# An antibody Fv against a Phenylobacterium nuclear transport factor 2 family protein

Target sequence: MSRAEIVRAYLKAIEDRGDSLGCFAEDAVQEEFPNALVPTGARRTLADLREAAERGQGVLRSETYEVINLLESGNVVAAEVLWRGVLAVPLRSLQPGDAMKARFAVFFEFEGDKIRRQRNYDCFEPF

Starting Fv: VH: QVQLVQSGAEVKKPGASVKVSCKASGYTFIYSYIHWVRQAPGQGLEWMGYIDGTNGETKYNEKFRGKATMTSDTSASTAYMELSSLRSDDTAVYYCARSPSKLLVIFYWGQGTTVTVSS VL: DIVMTQSPSTLSASVGDRVTITCKASQDIGNDLAWYQQKPGKAPKLLISDDFGLQSGVPSRFSGSGSGTEFTLTISSLQPDDFATYFCQQLKSSSVTFGQGTKLEIK

The two are predicted to dock like this:
């Protein structure tokens, strides 16, 4: 399985609420840079990612990751994603059933076949 | 729209039991905690426990263990709370309330069910 | 259990007043707190939480502040609709606890 295929499978697993974390190295780190939803950003270990995935199950009814661009060079894969998340709870002006929408740029750095670092640049539509 | 609709008011004698229902609509029952909270006349809010709508696991306030029994029917999106061996000091309004799983913020409350225990 | 202590138990105020209600936790709960409003004969309603902020339909005159063990709910200019009982809830422990409540009465 190519690194690009691993990234596509990771995003699909999130949509399907499956095991999305098997592709990460044990010492993997995700960085989410400051954005409209997370104003101070976040840095997450694998344990933190598991907790975030569980919390997301209670906040979102569903989410989709439409990959519109995928580039691979060496041990790096970059993905441009149209993200849509349907809310299960109210958030700011949005109600349950409303969608949050964003464009993500995501950089995945691999060690072998495992993601070692992930950097997220999340551009949310206003909400 | 999300609603929690509870069964109607109950009048019981000491020693009886009562089962209160809480039906959710407009939001899936899974990935939710359904809390039960009581409020005696003129008193504050007292948490009794929750049931996980996903897997039926429960957590009780130890004060109510043995007094309250929480169950659910996932296919009907309905949670139940049964109170046993009723006493006059069990007279209260009983609320069901919903939070997302793993989060404890309560976004939705039922209208409350008044249970009156008198001889 | 994490004990939540509200003060005052009752607060008398006039329309237009700025009021504050305090909630103290028996241990550090970070920012994990929610505030609820309850009118007589009605269920509580969520006003504010850390992760979800001010709820839709709650007037901007309501604000929450604090961290660690001390938290405040502030109403910047009291309106007739604001006379109610207010409860805090800690969100740190799944053994849920509420403050005992603060009744806000018209003077």
């Amino acid at each position: 399985m190519s690194r690009a295929e691993i990234v596509r499978a990771y995003l699909k697993a999130i949509e399907d609420r499956g095991d999305s974390l098997g592709c990460f190295a044990e010492d993997a780190v995700q960085e989410e840079f400051p954005n409209a939803l997370v104003p101070t950003g976040a840095r997450r270990t694998l344990a933190d990612l598991r907790e975030a995935a569980e919390r997301g199950q209670g906040v979102l009814r569903s989410e989709t990751y439409e990959v519109i661009n995928l580039l691979e060079s060496g041990n790096v894969v970059a993905a441009e994603v149209l993200w849509r998340g349907v809310l299960a709870v109210p958030l700011r002006s949005l109600q349950p059933g409303d969608a949050m929408k964003a464009r993500f740029a995501v950089f995945f750095e691999f060690e072998g076949d495992k993601i070692r670092r992930q950097r997220n640049y999340d551009c949310f539509e206003p909400f | 729209q999300v609603q929690l609709v509870q069964s109607g008011a109950e009048v019981k004698k000491p020693g009886a039991s009562v089962k209160v229902s809480c039906k959710a609509s407009g939001y899936t029952f899974i990935y939710s905690y359904i809390h039960w909270v009581r409020q005696a006349p003129g008193q504050g809010l007292e948490w009794m426990g929750y049931i996980d709508g996903t897997n039926g696991e429960t957590k009780y306030n130890e004060k109510f263990r043995g007094k309250a029994t929480m169950t659910s029917d996932t296919s009907a999106s309905t949670a139940y709370m049964e109170l046993s061996s009723l006493r006059s000091d069990d007279t209260a309004v009983y609320y069901c309330a919903r939070s997302p799983s793993k989060l404890l913020v309560i976004f939705y409350w039922g209208q409350g069910t008044t249970v009156t225990v008198s001889s | 259990d994490i004990v939540m202590t509200q003060s005052p138990s009752t607060l008398s105020a006039s329309v237009g007043d700025r009021v504050t209600i305090t909630c103290k936790a028996s241990q550090d709960i970070g920012n994990d707190l929610a505030w609820y409003q309850q009118k007589p004969g009605k269920a509580p309603k969520l006003l504010i939480s850390d992760d979800f902020g001010l709820q839709s339909g709650v007037p901007s005159r309501f604000s929450g502040s604090g961290s660690g063990t001390e938290f405040t709910l502030t109403i910047s200019s009291l309106q007739p609709d604001d006379f109610a009982t207010y409860f805090c809830q800690q969100l740190k422990s799944s053994s849920v606890t509420f403050g005992q409540g603060t009744k806000l009465e018209i003077k």

The target is a nuclear transport factor 2 family protein from Phenylobacterium. The Fv faces a helical stretch that includes Glu54, Arg55, Gln57, Gly58 and Val59, and a loop running from Ala88 to Pro96. Binder residues are marked HC (heavy chain) or LC (light chain), and unmarked residues belong to the target. Numbering is sequential along each chain and follows no antibody scheme.

In the starting design, CDR-H3 spans both parts of the site. HC Pro100, HC Lys102 and HC Leu103 lie against the helix, while HC Phe107 and HC Tyr108 meet the loop. CDR-H1 and CDR-L2 supply further contacts. Each trial applies one or more swaps to the reference, meaning the best design so far, and is compared with it. All structures and outcomes here are computed, and none rests on a binding measurement.

## CDR-H3 at the helix and CDR-L2 at the loop

Trial 1, HC K102F, is predicted to weaken binding. In the reference, HC Lys102 of CDR-H3 rests against Glu54. The phenylalanine variant cannot be placed reliably on the target, so its contacts are unknown. Removing a positive charge from beside an acidic residue is a plausible cost, and the lysine stays.

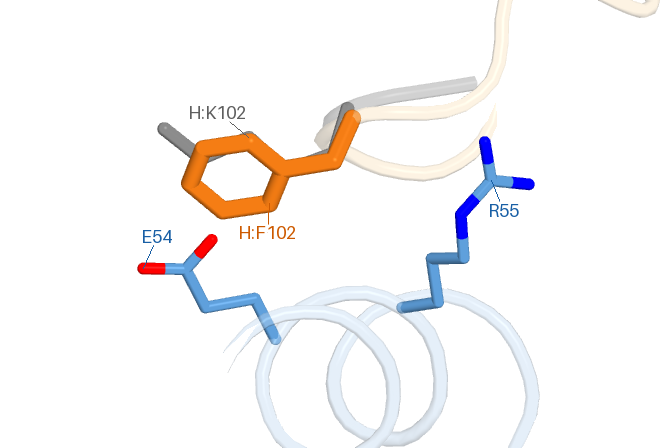
HC K102F is shown with target Glu54 and Arg55, with the old side chain in gray, the new one in orange and target residues in blue. The close-ups each come from a single predicted structure, whose polar contacts are dashed; the text counts only contacts that most of the models share.

Trial 2 makes the CDR-L2 swap LC D51F, and computed binding goes up. The aspartate has no steady partner on the target, whereas the phenylalanine packs against Leu37 and Leu91 and makes a backbone hydrogen bond to Arg92. Next door, LC Phe52 gains a backbone-to-backbone hydrogen bond with Arg92. Farther away, HC Lys102 forms a salt bridge with Glu54, and HC Val2 loses contact with Pro96.

Leucine side chains offer a carboxylate no polar partner, but they make a good surface for an aromatic ring. That packing probably helps settle CDR-L2 against the target loop. This variant becomes the reference.

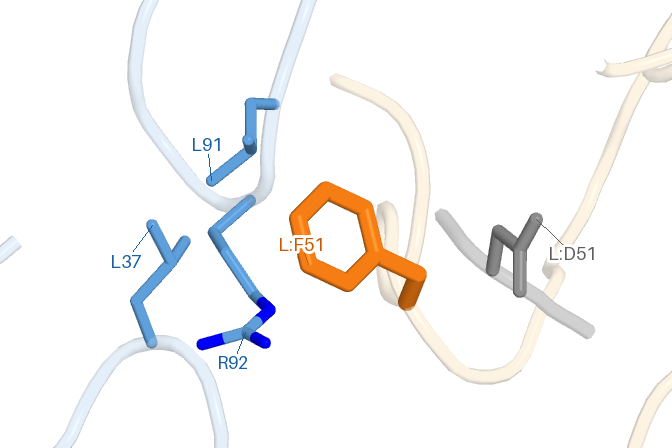
LC D51F is shown with target Leu37, Leu91 and Arg92.

Trial 3, HC K102R + LC F51E, underperforms in silico. HC Arg102 keeps the lysine's packing and salt bridge with Glu54 and also pairs with the target's Glu51, while HC Tyr31 picks up contact with Arg17. However, LC Glu51 only grazes Arg55 and Leu91. The ring's packing is gone, as are the hydrogen bonds from LC positions 51 and 52 to Arg92. These losses may outweigh the added salt bridge, though this trial cannot separate the swaps. Neither is kept.

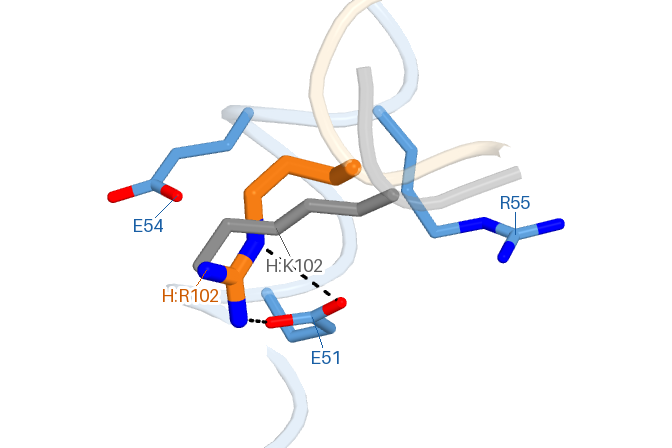
HC K102R is shown with target Glu51, Glu54 and Arg55.

## Aromatic side chains in CDR-H1 and CDR-L2

In trial 4, HC Y31T is predicted to be harmless, with binding about unchanged. The CDR-H1 tyrosine leans on Gln57, and the shorter threonine makes no lasting target contact. The ring's contact therefore seems to contribute little in this design. With nothing gained, the reference keeps its tyrosine.

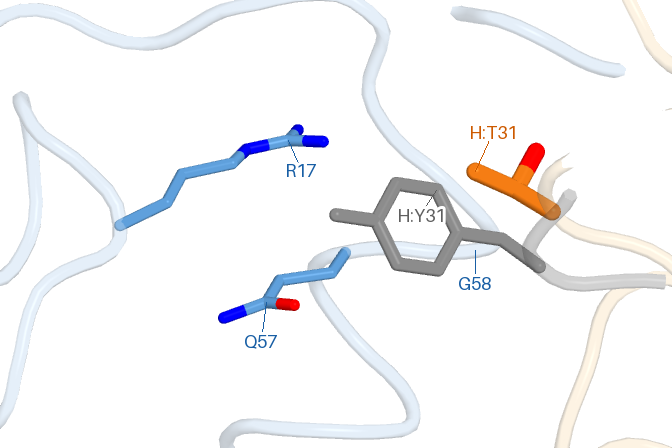
HC Y31T is shown with target Arg17, Gln57 and Gly58.

With LC F52L in trial 5, predicted affinity is far lower. LC Phe52 touches Val59 on the helix and Val89 and Leu91 on the loop, and its backbone bonds to that of Arg92. The leucine variant yields no dependable model of the complex. Leucine is also hydrophobic, so the result suggests that this patch needs the reach and flat face of the ring. The swap is dropped.

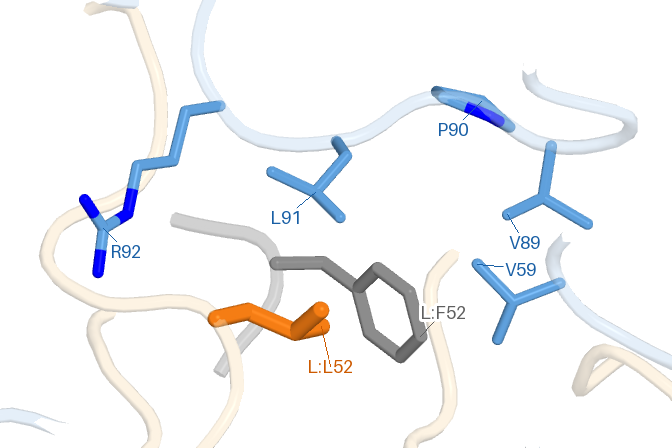
LC F52L is shown with target Val59, Val89, Pro90, Leu91 and Arg92.

Trial 6 combines HC Y31T + LC F51S, and computed binding goes down sharply. In the reference, these positions touch Gln57 and the Leu37 and Leu91 patch respectively, but the variant's placement is too uncertain to show what remains. Since HC Y31T alone is neutral, suspicion falls on the serine, which is small and polar and could hardly replace a ring against leucines. A joint effect remains possible, and the reference is unchanged.

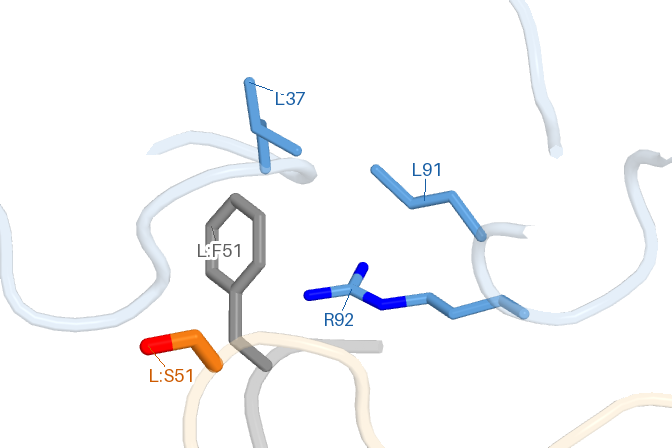
LC F51S is shown with target Leu37, Leu91 and Arg92.

## Around Arg55, Gln57 and Pro90

Trial 7, HC Y31T + HC L103M, leaves predicted affinity about level. HC Thr31 only brushes Gln57 and Gly58, and HC Met103 lies against Arg55 as the leucine does. Arg55 also gains packing from HC Lys102 and a salt bridge with LC Asp32. Methionine appears to be an adequate substitute along the arginine's side chain, but the added contacts bring no net benefit. Neither swap is carried forward.

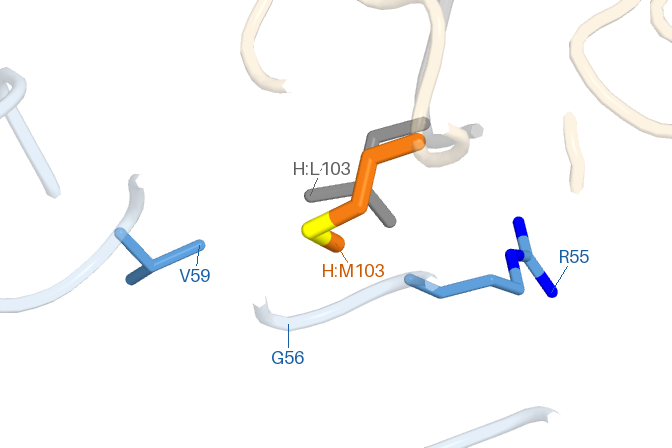
HC L103M is shown with target Arg55, Gly56 and Val59.

Trial 8 introduces LC Q55I, which is predicted to strengthen binding greatly. The glutamine in CDR-L2 hardly reaches Pro90, while the isoleucine packs against it. Elsewhere, HC Tyr31 gains contact with Arg17 and HC Pro100 with Val59. A proline ring presents a nonpolar surface, which a branched hydrocarbon probably covers better than a polar amide can. The new reference carries LC D51F + LC Q55I.

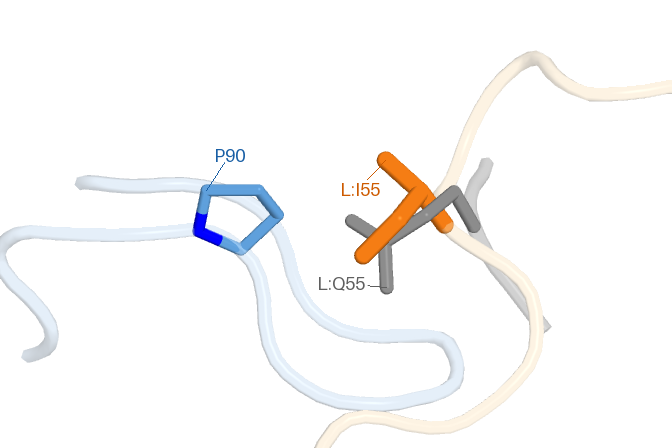
LC Q55I is shown with target Pro90.

In trial 9, HC Y31E underperforms in silico by a wide margin. The tyrosine packs against Arg17 and Gln57. The glutamate keeps the Gln57 contact, forms a salt bridge with Arg17 and accepts a hydrogen bond from the Gly58 backbone. LC Ser56 also gains a backbone-to-backbone bond with Arg92.

These contacts look favorable and do not explain the result. Threonine is tolerated here in the earlier reference, so the trouble may lie more in stripping water from a charged group than in losing the ring. The tyrosine stays.

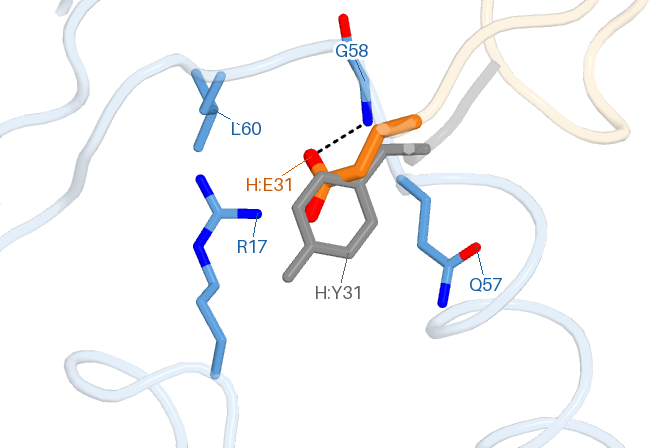
HC Y31E is shown with target Arg17, Gln57, Gly58 and Leu60.

## CDR-L2 along the target loop

Trial 10 tests LC F51E alone, and predicted affinity is lower. The glutamate forms a salt bridge with Arg55, in place of the phenylalanine's packing on Leu37 and Leu91 and its backbone bond to Arg92. Designs with aspartate, glutamate or serine here all trail their phenylalanine counterparts, consistent with a preference for a large nonpolar side chain. The result also supports the idea that this swap contributes to the decline in trial 3. LC Phe51 is retained.

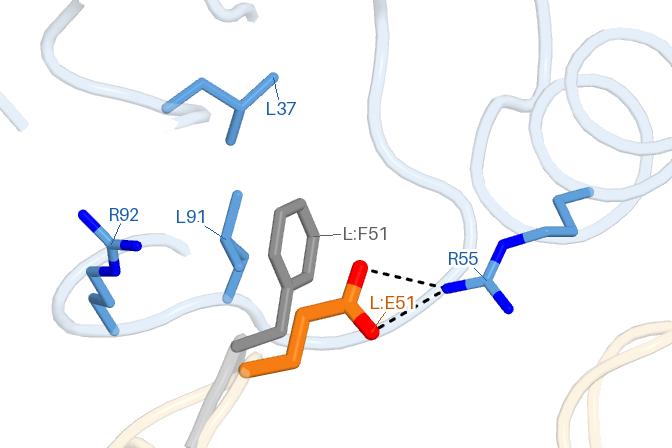
LC F51E is shown with target Leu37, Arg55, Leu91 and Arg92.

Trial 11, LC I55D, is predicted to be harmful. Where isoleucine sits against Pro90, aspartate makes only glancing contact, much like the original glutamine. A short, charged side chain is probably a poor cover for the proline ring, and the reference stands.

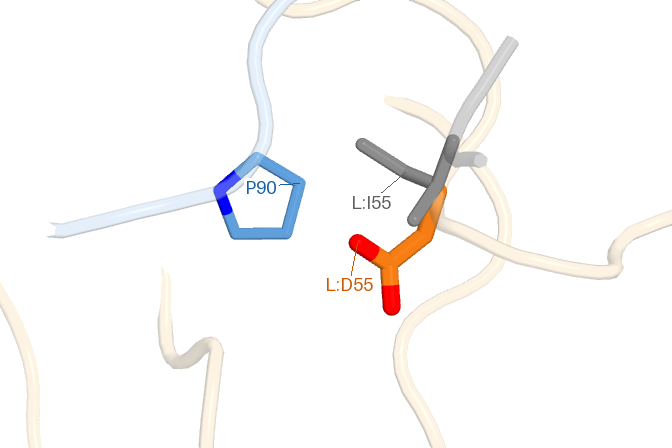
LC I55D is shown with target Pro90.

Trial 12 repeats LC F52L, now alongside LC Ile55, and computed binding goes down steeply. The reference ring contacts Val59 and Leu91, with its backbone bonded to Arg92, while the leucine variant again has no trustworthy bound arrangement. Better packing at Pro90 apparently cannot make up for losing this ring, so LC Phe52 stays.

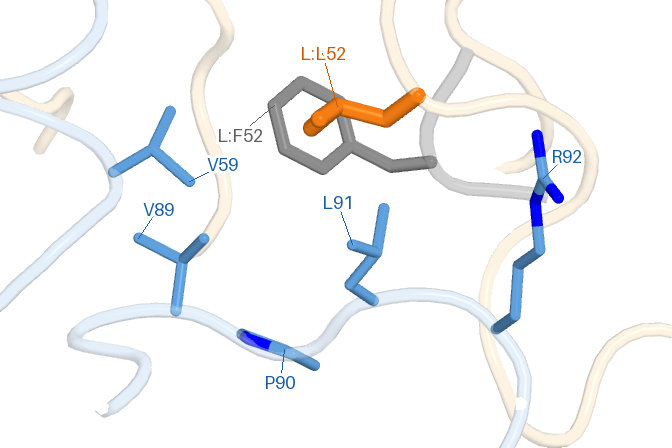
LC F52L is shown with target Val59, Val89, Pro90, Leu91 and Arg92.

In trial 13, LC I55F is predicted to weaken binding greatly. Both isoleucine and phenylalanine pack against Pro90, so the contacts alone do not account for the difference. One reading is that the larger, rigid ring fits the available space poorly. Isoleucine outperforms glutamine, aspartate and phenylalanine in silico, which suggests that shape matters here as well as hydrophobicity. It remains in the reference.

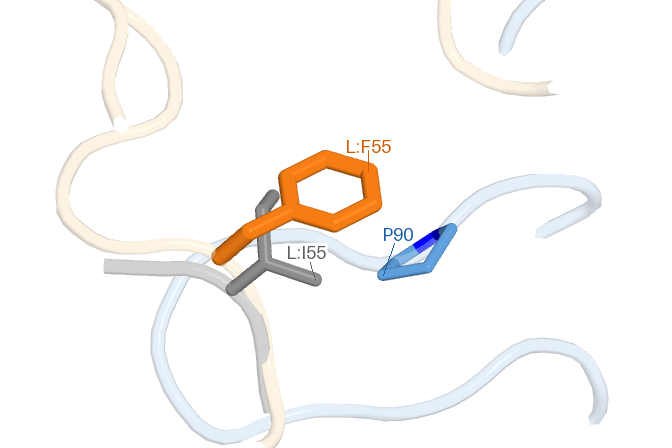
LC I55F is shown with target Pro90.

## CDR-H3 from Glu54 to Pro90

Trial 14, HC S101R + LC G30D, outperforms the reference in silico. HC Ser101 only skims Glu54 and Arg55, whereas the longer, positively charged arginine forms a salt bridge with Glu54. LC position 30, in CDR-L1, has no steady target contact as either glycine or aspartate. The salt bridge is the visible change, but the aspartate could act indirectly through charge or loop shape, and neither swap is tested alone. Both enter the reference.

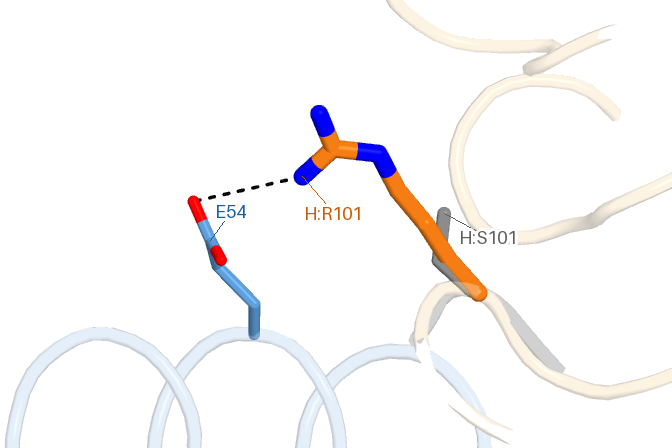
HC S101R is shown with target Glu54.

Trial 15 makes the swap HC F107Y, and predicted affinity is much lower. The tyrosine packs against Val89 and Pro90 as the phenylalanine does, and the losses appear on the other chain. LC Phe51 gives up Leu37 and its backbone bond to Arg92, and LC Phe52 loses Val59. The added hydroxyl may be hard to accommodate in this nonpolar setting, shifting the Fv enough to disturb CDR-L2. The phenylalanine is kept.

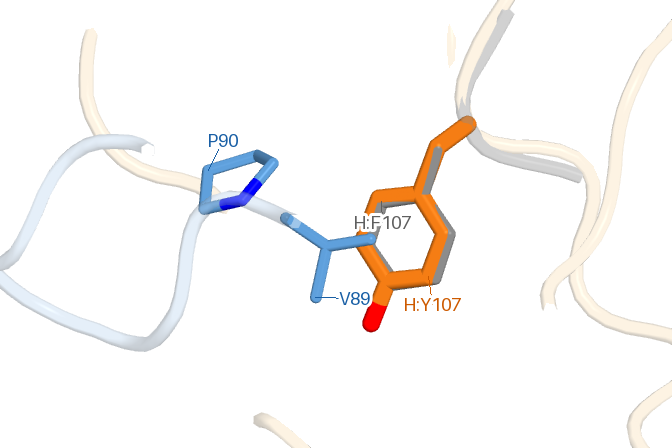
HC F107Y is shown with target Val89 and Pro90.

## CDR-L2 beside Arg92

Trial 16, LC G53Y, is predicted to be very harmful. The glycine scarcely touches Arg92, and the tyrosine adds packing against both Pro39 and Arg92. Yet LC Phe51 loses Leu37, and both it and LC Phe52 lose their backbone bonds to Arg92. Glycine may allow a backbone shape or a close approach that a bulky residue prevents, although only tyrosine is tried in its place. The swap is not kept.

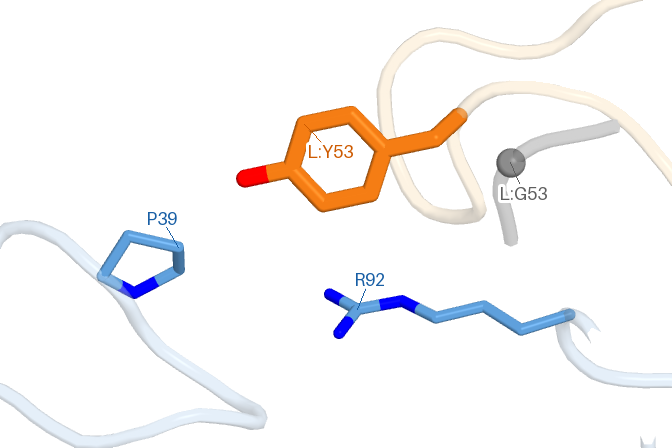
LC G53Y is shown with target Pro39 and Arg92.

Trial 17 applies LC F52L to the current reference, and computed binding goes far down. This time the contacts can be compared. Phenylalanine reaches Val59, Val89 and Leu91 and bonds to the Arg92 backbone, while leucine retains only Leu91. Its neighbor LC Phe51 also loses Leu37 and its own bond to Arg92. This supports the inference that the ring bridges helix and loop while holding CDR-L2 in position. The reference is unchanged.

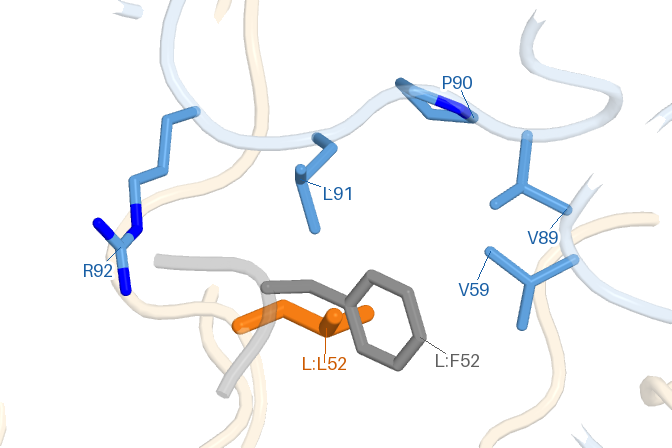
LC F52L is shown with target Val59, Val89, Pro90, Leu91 and Arg92.

## The whole interface

The best design is the one from trial 14, which differs from the start by HC S101R + LC G30D + LC D51F + LC Q55I. Its predicted affinity is far higher than that of the starting Fv, and its interface is modelled with confidence.

Final Fv: VH: QVQLVQSGAEVKKPGASVKVSCKASGYTFIYSYIHWVRQAPGQGLEWMGYIDGTNGETKYNEKFRGKATMTSDTSASTAYMELSSLRSDDTAVYYCARSPRKLLVIFYWGQGTTVTVSS VL: DIVMTQSPSTLSASVGDRVTITCKASQDIDNDLAWYQQKPGKAPKLLISDFFGLISGVPSRFSGSGSGTEFTLTISSLQPDDFATYFCQQLKSSSVTFGQGTKLEIK

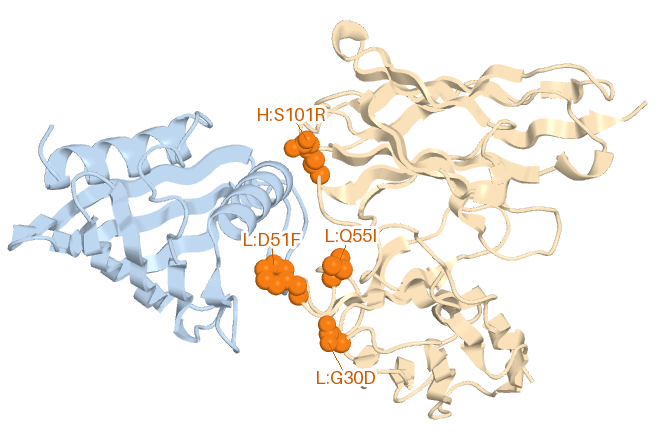
The final complex is shown with the target in pale blue, the binder in pale orange and the side chains that differ from the start as orange spheres.

The predictions favor closely fitted nonpolar side chains over the target's loop and the surface beside it. They favor phenylalanine at LC 51 against Leu37, and phenylalanine at LC 52 across Val59, Val89 and Leu91, with both making backbone hydrogen bonds to Arg92. Around Pro90, they favor isoleucine at LC 55 and phenylalanine at HC 107.

At the helix, the predictions favor positive charge near Glu54, supplied by HC Lys102 and HC Arg101, the latter tested only together with LC Asp30. There is some latitude at HC 31, which accepts tyrosine or threonine, and apparently at HC 103, which accepts leucine or methionine.

The same predictions argue against acidic residues at HC 31, LC 51 and LC 55, even where a salt bridge forms. They also disfavor leucine at LC 52, an added hydroxyl at HC 107, and bulky rings at HC 102, LC 53 or LC 55. Above all, they favor keeping CDR-L2 seated against the target loop over adding contacts that disturb it.